Mutating an antibody Fv against a Bacteroidales DUF3791 domain-containing protein

Target sequence: MNLDVNQDNLYLFLPGKIASVASIIAANAHCSTLEAMQRFYASVTYQGLEKEETKLWHLGAVALYEMYCNQVADTSENK

Starting Fv, with each chain numbered sequentially: VH: QVQLVQSGGGVVQPGRSLKLSCLASGYNFTSYFMNWVKQRPGRGLEWIGRIFPYDGNTHYNQDFKDRFTISRDKSKNTLYLQMNSLRPEDTAVYYCARRGYYGFGDWGQGTLVTVSS VL: DIQMTQSPSTLSASVGDRVTITCKASENIEWDLSWYQQKPGKAPKLLIYGASSLNTGVPSRFSGSGSGTDFTLTISSLQPDDFATYYCGQNENYPLTFGQGTKVEVK

Predicted complex (target, then binder):
Amino acid sequence: MNLDVNQDNLYLFLPGKIASVASIIAANAHCSTLEAMQRFYASVTYQGLEKEETKLWHLGAVALYEMYCNQVADTSENK
Amino acid sequence: QVQLVQSGGGVVQPGRSLKLSCLASGYNFTSYFMNWVKQRPGRGLEWIGRIFPYDGNTHYNQDFKDRFTISRDKSKNTLYLQMNSLRPEDTAVYYCARRGYYGFGDWGQGTLVTVSS
Amino acid sequence: DIQMTQSPSTLSASVGDRVTITCKASENIEWDLSWYQQKPGKAPKLLIYGASSLNTGVPSRFSGSGSGTDFTLTISSLQPDDFATYYCGQNENYPLTFGQGTKVEVK
């Protein structure tokens, strides 16, 4: 609440959001939180999240988790 | 154009079961989370749970977890809600809804379930 | 669970009025708040997501603001089509939850 979010300060908001998404991934994929974080960091969803211009930082952990799942599903079909 | 067409409602006695259906078209059924939402007459919206049709993974609101089951048939592009041990407070309109990244963007027309003693 | 509380429950207004509806979350949900419009006998319709982003096709007289726990939906000049019930909903954590609704009715 202290600043307008921009590319220079976005990093202050991401760690909590990443941890929350990773917890959801871990619970649903039955993997460790560390494995879940690695999967999320490698995802197209995270690539967008780290860019302020995408406005994905407005989305909550559930929304980001669902976006992650959709993109993983599309990639897994190899088509 | 996305369409969600619901069926399977009706009037049932307490203690009975009902299975609601939601036929999806106009998009890749396996790529979006699908949800069920309850709305009692004159009341607000209550999320029941969701399923990811790609792998069948589910998550439930605890209030419904013991009596309601969400499933899907990928070959029929159909989402289901199995409702067991029905009670008068289950009387409501039930919506299926597709979640986009930003919220519930597509909704079925709603199915009325009436549980009368 | 994250509880969503709307106010007012009912609001009487005339065409042309500026209408303001508030939604309060029981814990910080950052910007993950959506607004829905529902007319009798119809399914809800998504108006605003991410607290302030207009969904496709939604008139610009609708706007949303807020972050954290306090959010506002504003209709700058109420039109006849806007008499409806409005709900907020959060996407921050499971279970997904909604406010109890605000009915906007003819004065």
């Amino acid at each position: 609440m202290n600043l307008d979010v921009n590319q220079d300060n976005l990093y202050l908001f991401l760690p909590g959001k990443i941890a929350s998404v990773a917890s959801i991934i871990a619970a649903n994929a039955h993997c460790s939180t560390l494995e879940a974080m690695q999967r999320f960091y490698a995802s197209v969803t995270y690539q967008g999240l780290e860019k302020e211009e995408t406005k994905l930082w407005h989305l909550g952990a559930v929304a980001l988790y669902e976006m992650y799942c959709n993109q993983v599903a599309d990639t897994s079909e190899n088509k | 154009q996305v369409q969600l067409v619901q069926s399977g409602g009706g009037v049932v006695q307490p203690g009975r079961s009902l299975k609601l259906s939601c036929l999806a078209s106009g998009y890749n059924f396996t790529s979006y989370f699908m949800n069920w939402v309850k709305q009692r007459p004159g009341r607000g919206l209550e999320w029941i749970g969701r399923i990811f049709p790609y792998d069948g993974n589910t998550h439930y609101n605890q209030d419904f977890k013991d009596r309601f089951t969400i499933s899907r048939d990928k070959s029929k592009n159909t989402l289901y809600l199995q409702m067991n041990s029905l009670r008068p407070e289950d009387t409501a309109v039930y919506y299926c809804a597709r979640r986009g990244y930003y919220g519930f963007g597509d909704w079925g027309q709603g199915t009325l379930v009436t549980v009368s003693s | 669970d994250i509880q969503m509380t709307q106010s007012p429950s009912t609001l009487s207004a005339s065409v042309g009025d500026r209408v303001t509806i508030t939604c309060k979350a029981s814990e910080n949900i950052e910007w993950d708040l959506s607004w829905y419009q529902q007319k009798p006998g119809k399914a809800p319709k998504l108006l605003i997501y991410g607290a302030s982003s207009l969904n496709t096709g939604v008139p610009s007289r609708f706007s949303g603001s807020g972050s954290g726990t306090d959010f506002t939906l504003t209709i700058s000049s109420l039109q006849p089509d806007d008499f409806a019930t409005y709900y907020c909903g959060q996407n921050e954590n499971y279970p997904l939850t909604f406010g109890q609704g605000t009915k906007v009715e003819v004065k």

All structures and binding effects here were predicted by computation, and none was measured.

Heavy F33M + heavy N57D + light N93D weakened the modelled interaction. Heavy Phe33 had packed against target Tyr65, Glu66 and Cys69, heavy Asn57 had hydrogen-bonded to target Asn28, and light Asn93 had only grazed target Val62. The mutant could not be placed reliably, so its contacts were unknown. The starting Fv remained the running best.

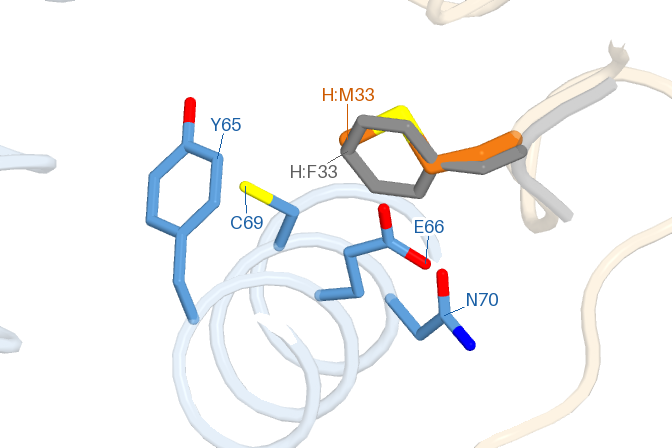
Heavy F33M beside target Tyr65, Glu66, Cys69 and Asn70, with the old side chain gray, the new one orange and target residues blue. Only one of the repeated predictions is pictured each time, with dashes for its possible hydrogen bonds; the discussion ignores those that don't recur across predictions.

With heavy F33Y + light W31Q + light N91V, the modelled interaction was weaker and the binding mode uncertain. Light Trp31 had lain against target Val5, Phe13, Trp57 and His58, a largely aromatic patch that glutamine would probably cover poorly. The simultaneous changes at heavy Phe33 and the marginal light Asn91 left the cause open.

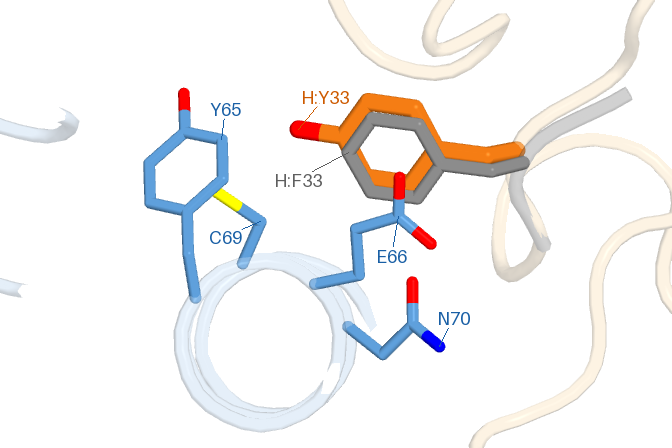
Heavy F33Y with target Tyr65, Glu66, Cys69 and Asn70.

Heavy F33K + heavy Y101L + light N91L also gave a weaker modelled interaction, with no dependable structure. Lysine put a charge where a ring had packed, and leucine replaced the CDR-H3 tyrosine that had rested on target Met67 and Asn70. Their effects could not be separated, and the starting Fv stayed in place.

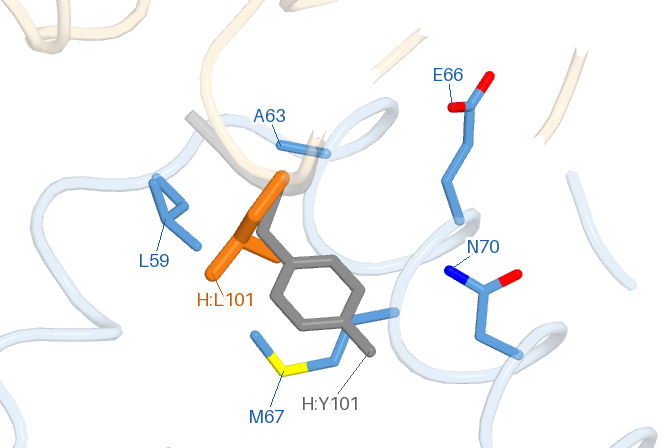
Heavy Y101L with target Leu59, Ala63, Glu66, Met67 and Asn70.

Heavy S31T, in CDR-H1, strengthened the modelled interaction and became the running best. Threonine kept the backbone hydrogen bond to target Asn70, lost serine's bond to Asp74 and packed on Ala73, plausibly through its extra methyl group. Heavy Tyr54 also reached target Glu77, while light Trp31 left target Val5.

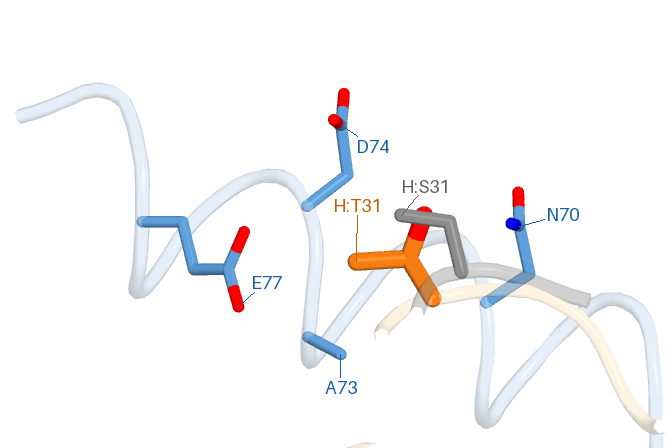
Heavy S31T with target Asn70, Ala73, Asp74 and Glu77.

Heavy N28T + heavy Y101I left the modelled interaction essentially unchanged and was not kept. Heavy Thr28 gave up asparagine's hydrogen bond to target Glu77, while heavy Tyr54 gained one to target Ser76. Isoleucine packed on target Met67 as tyrosine had, suggesting that this contact did not require a ring.

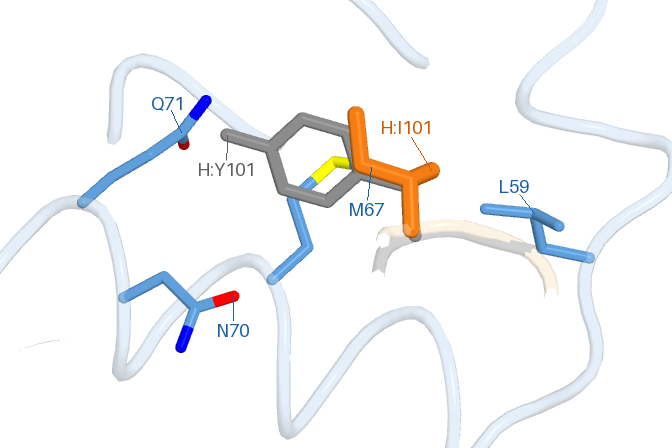
Heavy Y101I with target Leu59, Met67, Asn70 and Gln71.

The modelled interaction grew stronger with heavy N28T + heavy F52H + heavy Y101R, and all three were carried forward. In CDR-H2, His52 kept phenylalanine's packing on target Cys69 and exchanged its Ala73 contact for a hydrogen bond to Asn70, which a polar ring can supply. Arg101 still packed on target Met67, and heavy Arg50 gained a bond to target Tyr65. Since the previous design also carried N28T, the difference lay with His52, Arg101 or both.

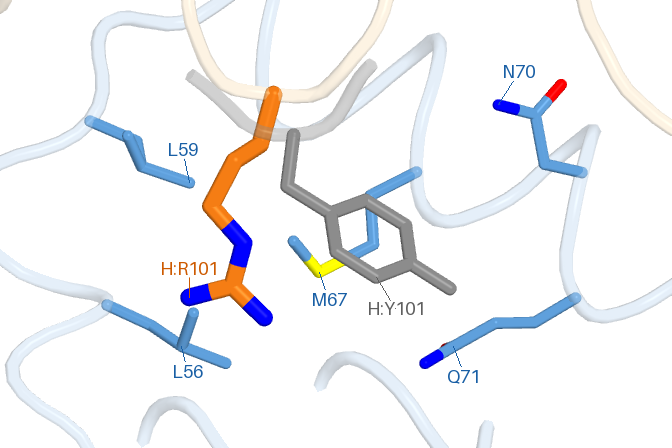
Heavy Y101R with target Leu56, Leu59, Met67, Asn70 and Gln71.

Heavy N57D + heavy R99F + light Y94H made the modelled interaction far weaker, with no trustworthy placement. Heavy Arg99 had formed a salt bridge with target Glu66, and light Tyr94 had hydrogen-bonded to that carboxylate while packing on target Ile24, Val62 and Tyr65. Disturbing both may have left Glu66 poorly partnered. Heavy Asn57, which had bonded to the backbone of target Asn28, was another possible cause.

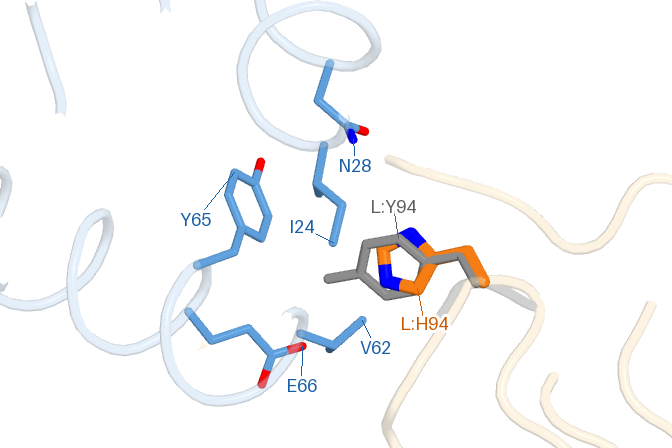
Light Y94H, laid onto the earlier design's pose, with target Ile24, Asn28, Val62, Tyr65 and Glu66.

Light L96H, in CDR-L3, weakened the modelled interaction and was dropped. Leucine had skimmed target Val62, and histidine only brushed Val62 and Glu66. Heavy Phe33 and Arg50 lost their contacts with target Tyr65, and heavy His59 its bond to target Asn28, although heavy Tyr102 gained packing on target Leu59. In these surroundings, histidine apparently unsettled its neighbours without earning a bond of its own.

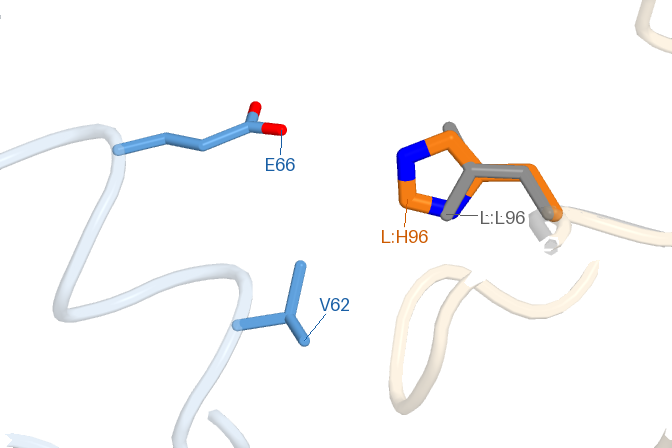
Light L96H with target Val62 and Glu66, the old binder laid onto the new pose.

A far weaker modelled interaction followed heavy H52D + heavy Y54S + heavy R99G, and no reliable complex emerged. Heavy Tyr54 had covered target Ala73, Ser76 and Glu77, a span beyond serine's reach. Glycine could not replace the salt bridge to target Glu66, and Asp52 brought negative charge toward an acidic helix. Any of these could have contributed.

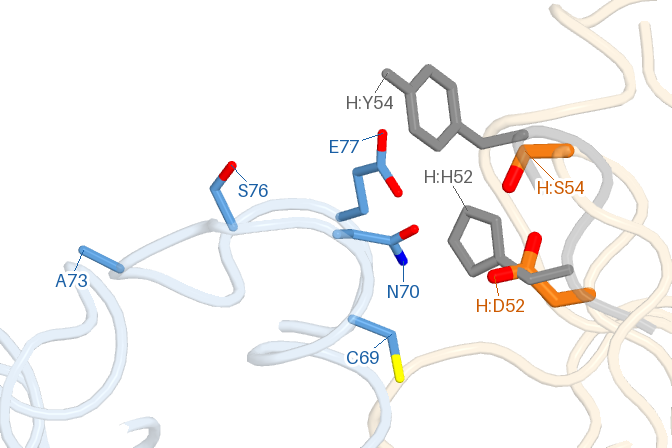
Heavy Y54S and H52D with target Cys69, Asn70, Ala73, Ser76 and Glu77.

Heavy T31S + heavy H52F + heavy R101Y restored three starting residues and left the modelled interaction far weaker. Ser31 traded packing on target Ala73 and Asp74 for a bond to Asp74, Phe52 regained Ala73 but lacked the Asn70 bond, and Tyr101 stayed on Met67. Heavy Thr30 also lost its bond to target Glu77. The reversal supported keeping Thr31, His52 and Arg101 as a set.

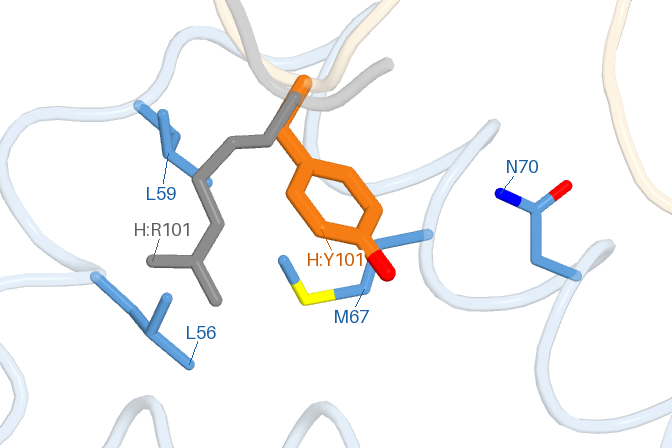
Heavy R101Y with target Leu56, Leu59, Met67 and Asn70.

Heavy R99P + light Y94V greatly weakened the modelled interaction and left the binding mode unresolved. Neither new side chain could hydrogen-bond to target Glu66 as the old ones had, and proline may also have distorted CDR-H3. The running best was unchanged.

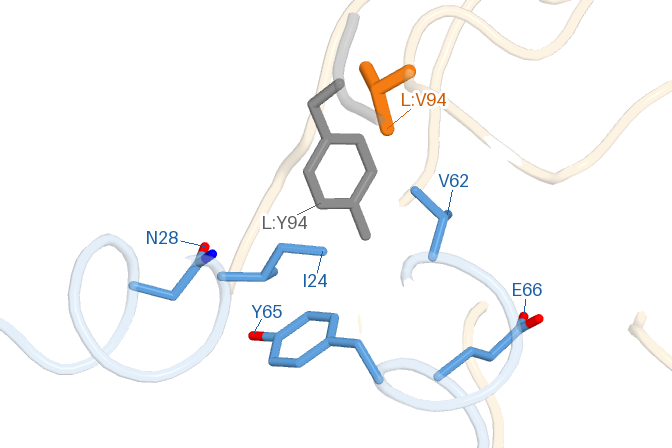
Light Y94V with target Ile24, Asn28, Val62, Tyr65 and Glu66.

Heavy R50N + heavy G100N produced a stronger modelled interaction and became the running best. Heavy Arg50 had bonded to target Asn28 and Tyr65, whereas Asn50 merely grazed Glu66. Heavy Asn57 now bonded to the side chains of those two former partners, and the heavy Phe33 backbone to target Asn70. The shorter residue may have let CDR-H2 settle differently. Position 100 had no lasting target contact before or after, so its role was unexplained.

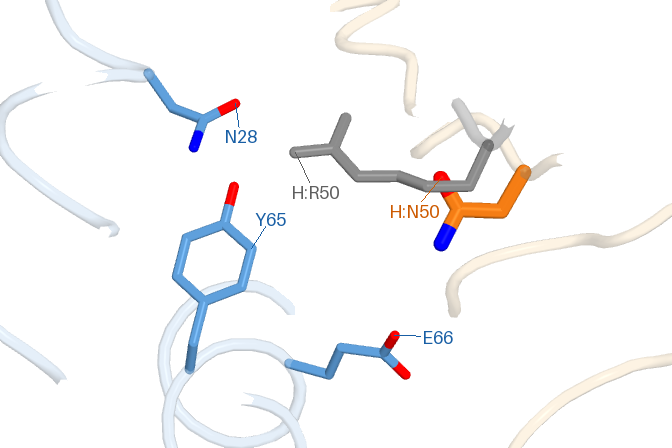
Heavy R50N with target Asn28, Tyr65 and Glu66.

With heavy Y32H + light E92S + light L96H, the modelled interaction strengthened, and these mutations were kept. Heavy His32 packed on target Asn70, which tyrosine had scarcely reached, and light Ser92 preserved a backbone bond to target Val62. Light Trp31 and Asn91 gained backbone bonds to target His58 and Ala63, respectively. Light His96 now hydrogen-bonded to target Glu66, unlike in its earlier design. Its fit therefore seemed to depend on its surroundings, perhaps the removal of heavy Arg50 or light Glu92.

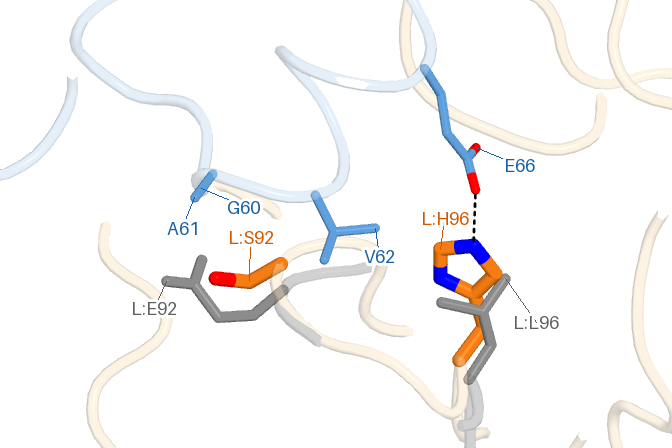
Light E92S and L96H with target Gly60, Ala61, Val62 and Glu66.

Heavy H32V + heavy R99N + light S92Y made little difference to the modelled interaction and was not adopted. Heavy Val32 drew back from target Asn70, and light Tyr92 packed on target Gly60 in place of the backbone bond to Val62. The newly gained light-chain backbone bonds disappeared too. Heavy Asn99 still hydrogen-bonded to target Glu66, suggesting that a neutral donor could stand in for arginine here.

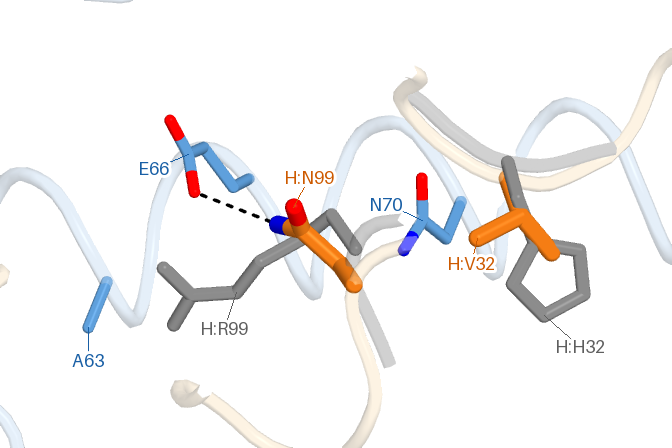
Heavy R99N and H32V with target Ala63, Glu66 and Asn70.

The modelled interaction weakened with heavy F33M + light I29V + light W31F. Heavy Met33 kept phenylalanine's contacts with target Tyr65, Glu66, Cys69 and Asn70, and light Phe31 kept tryptophan's with target Trp57 and His58. Light Val29 lost only a glancing contact with His58, so the contacts did not readily explain the decline.

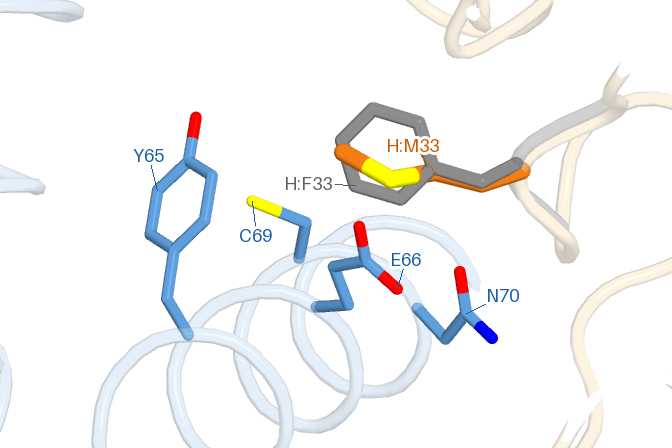
Heavy F33M with target Tyr65, Glu66, Cys69 and Asn70.

The best design overall carried heavy N28T + S31T + Y32H + R50N + F52H + G100N + Y101R and light E92S + L96H. Its modelled interaction was far stronger than that of the starting Fv, with a confidently predicted interface.

Final sequence: VH: QVQLVQSGGGVVQPGRSLKLSCLASGYTFTTHFMNWVKQRPGRGLEWIGNIHPYDGNTHYNQDFKDRFTISRDKSKNTLYLQMNSLRPEDTAVYYCARRNRYGFGDWGQGTLVTVSS VL: DIQMTQSPSTLSASVGDRVTITCKASENIEWDLSWYQQKPGKAPKLLIYGASSLNTGVPSRFSGSGSGTDFTLTISSLQPDDFATYYCGQNSNYPHTFGQGTKVEVK

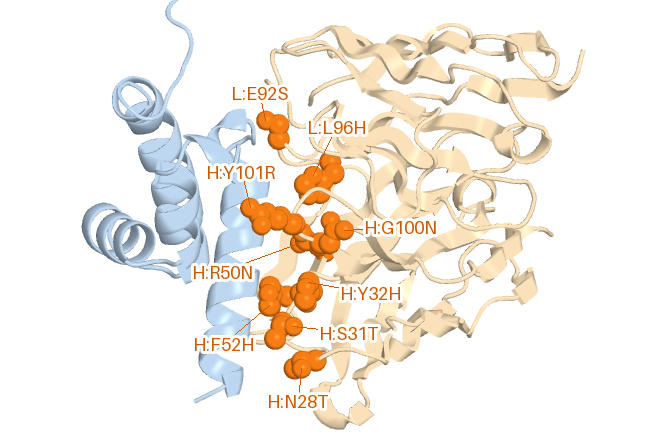
The final complex, with the target pale blue, the binder pale orange and side chains that differ from the start as orange spheres.

The predictions favored surrounding target Glu66 with hydrogen-bond donors: heavy Asn50 and Arg99, and light Tyr94 and His96. Along the same helix, they favored heavy Phe33 against Tyr65 and Cys69, a polar ring at heavy 52 near Asn70, threonine at heavy 31, and heavy Tyr54 across Ala73, Ser76 and Glu77. Heavy Arg101 covered target Met67, while heavy Asn57 and His59 engaged target Asn28. In the light chain, the favored arrangement put Trp31 on target Trp57 and His58, Glu30 opposite Lys17, Asp32 against the Leu59–Gly60 loop, and the CDR-L3 backbone along Val62 and Ala63.

The predictions disfavored designs that left heavy 99 without a side-chain donor, replaced heavy Phe33, heavy Tyr54, light Trp31 or light Tyr94, or put aspartate at heavy 52 or 57, although all of those mutations came in combinations. Light His96 was disfavored alone and appeared in a favored design only after other positions had changed.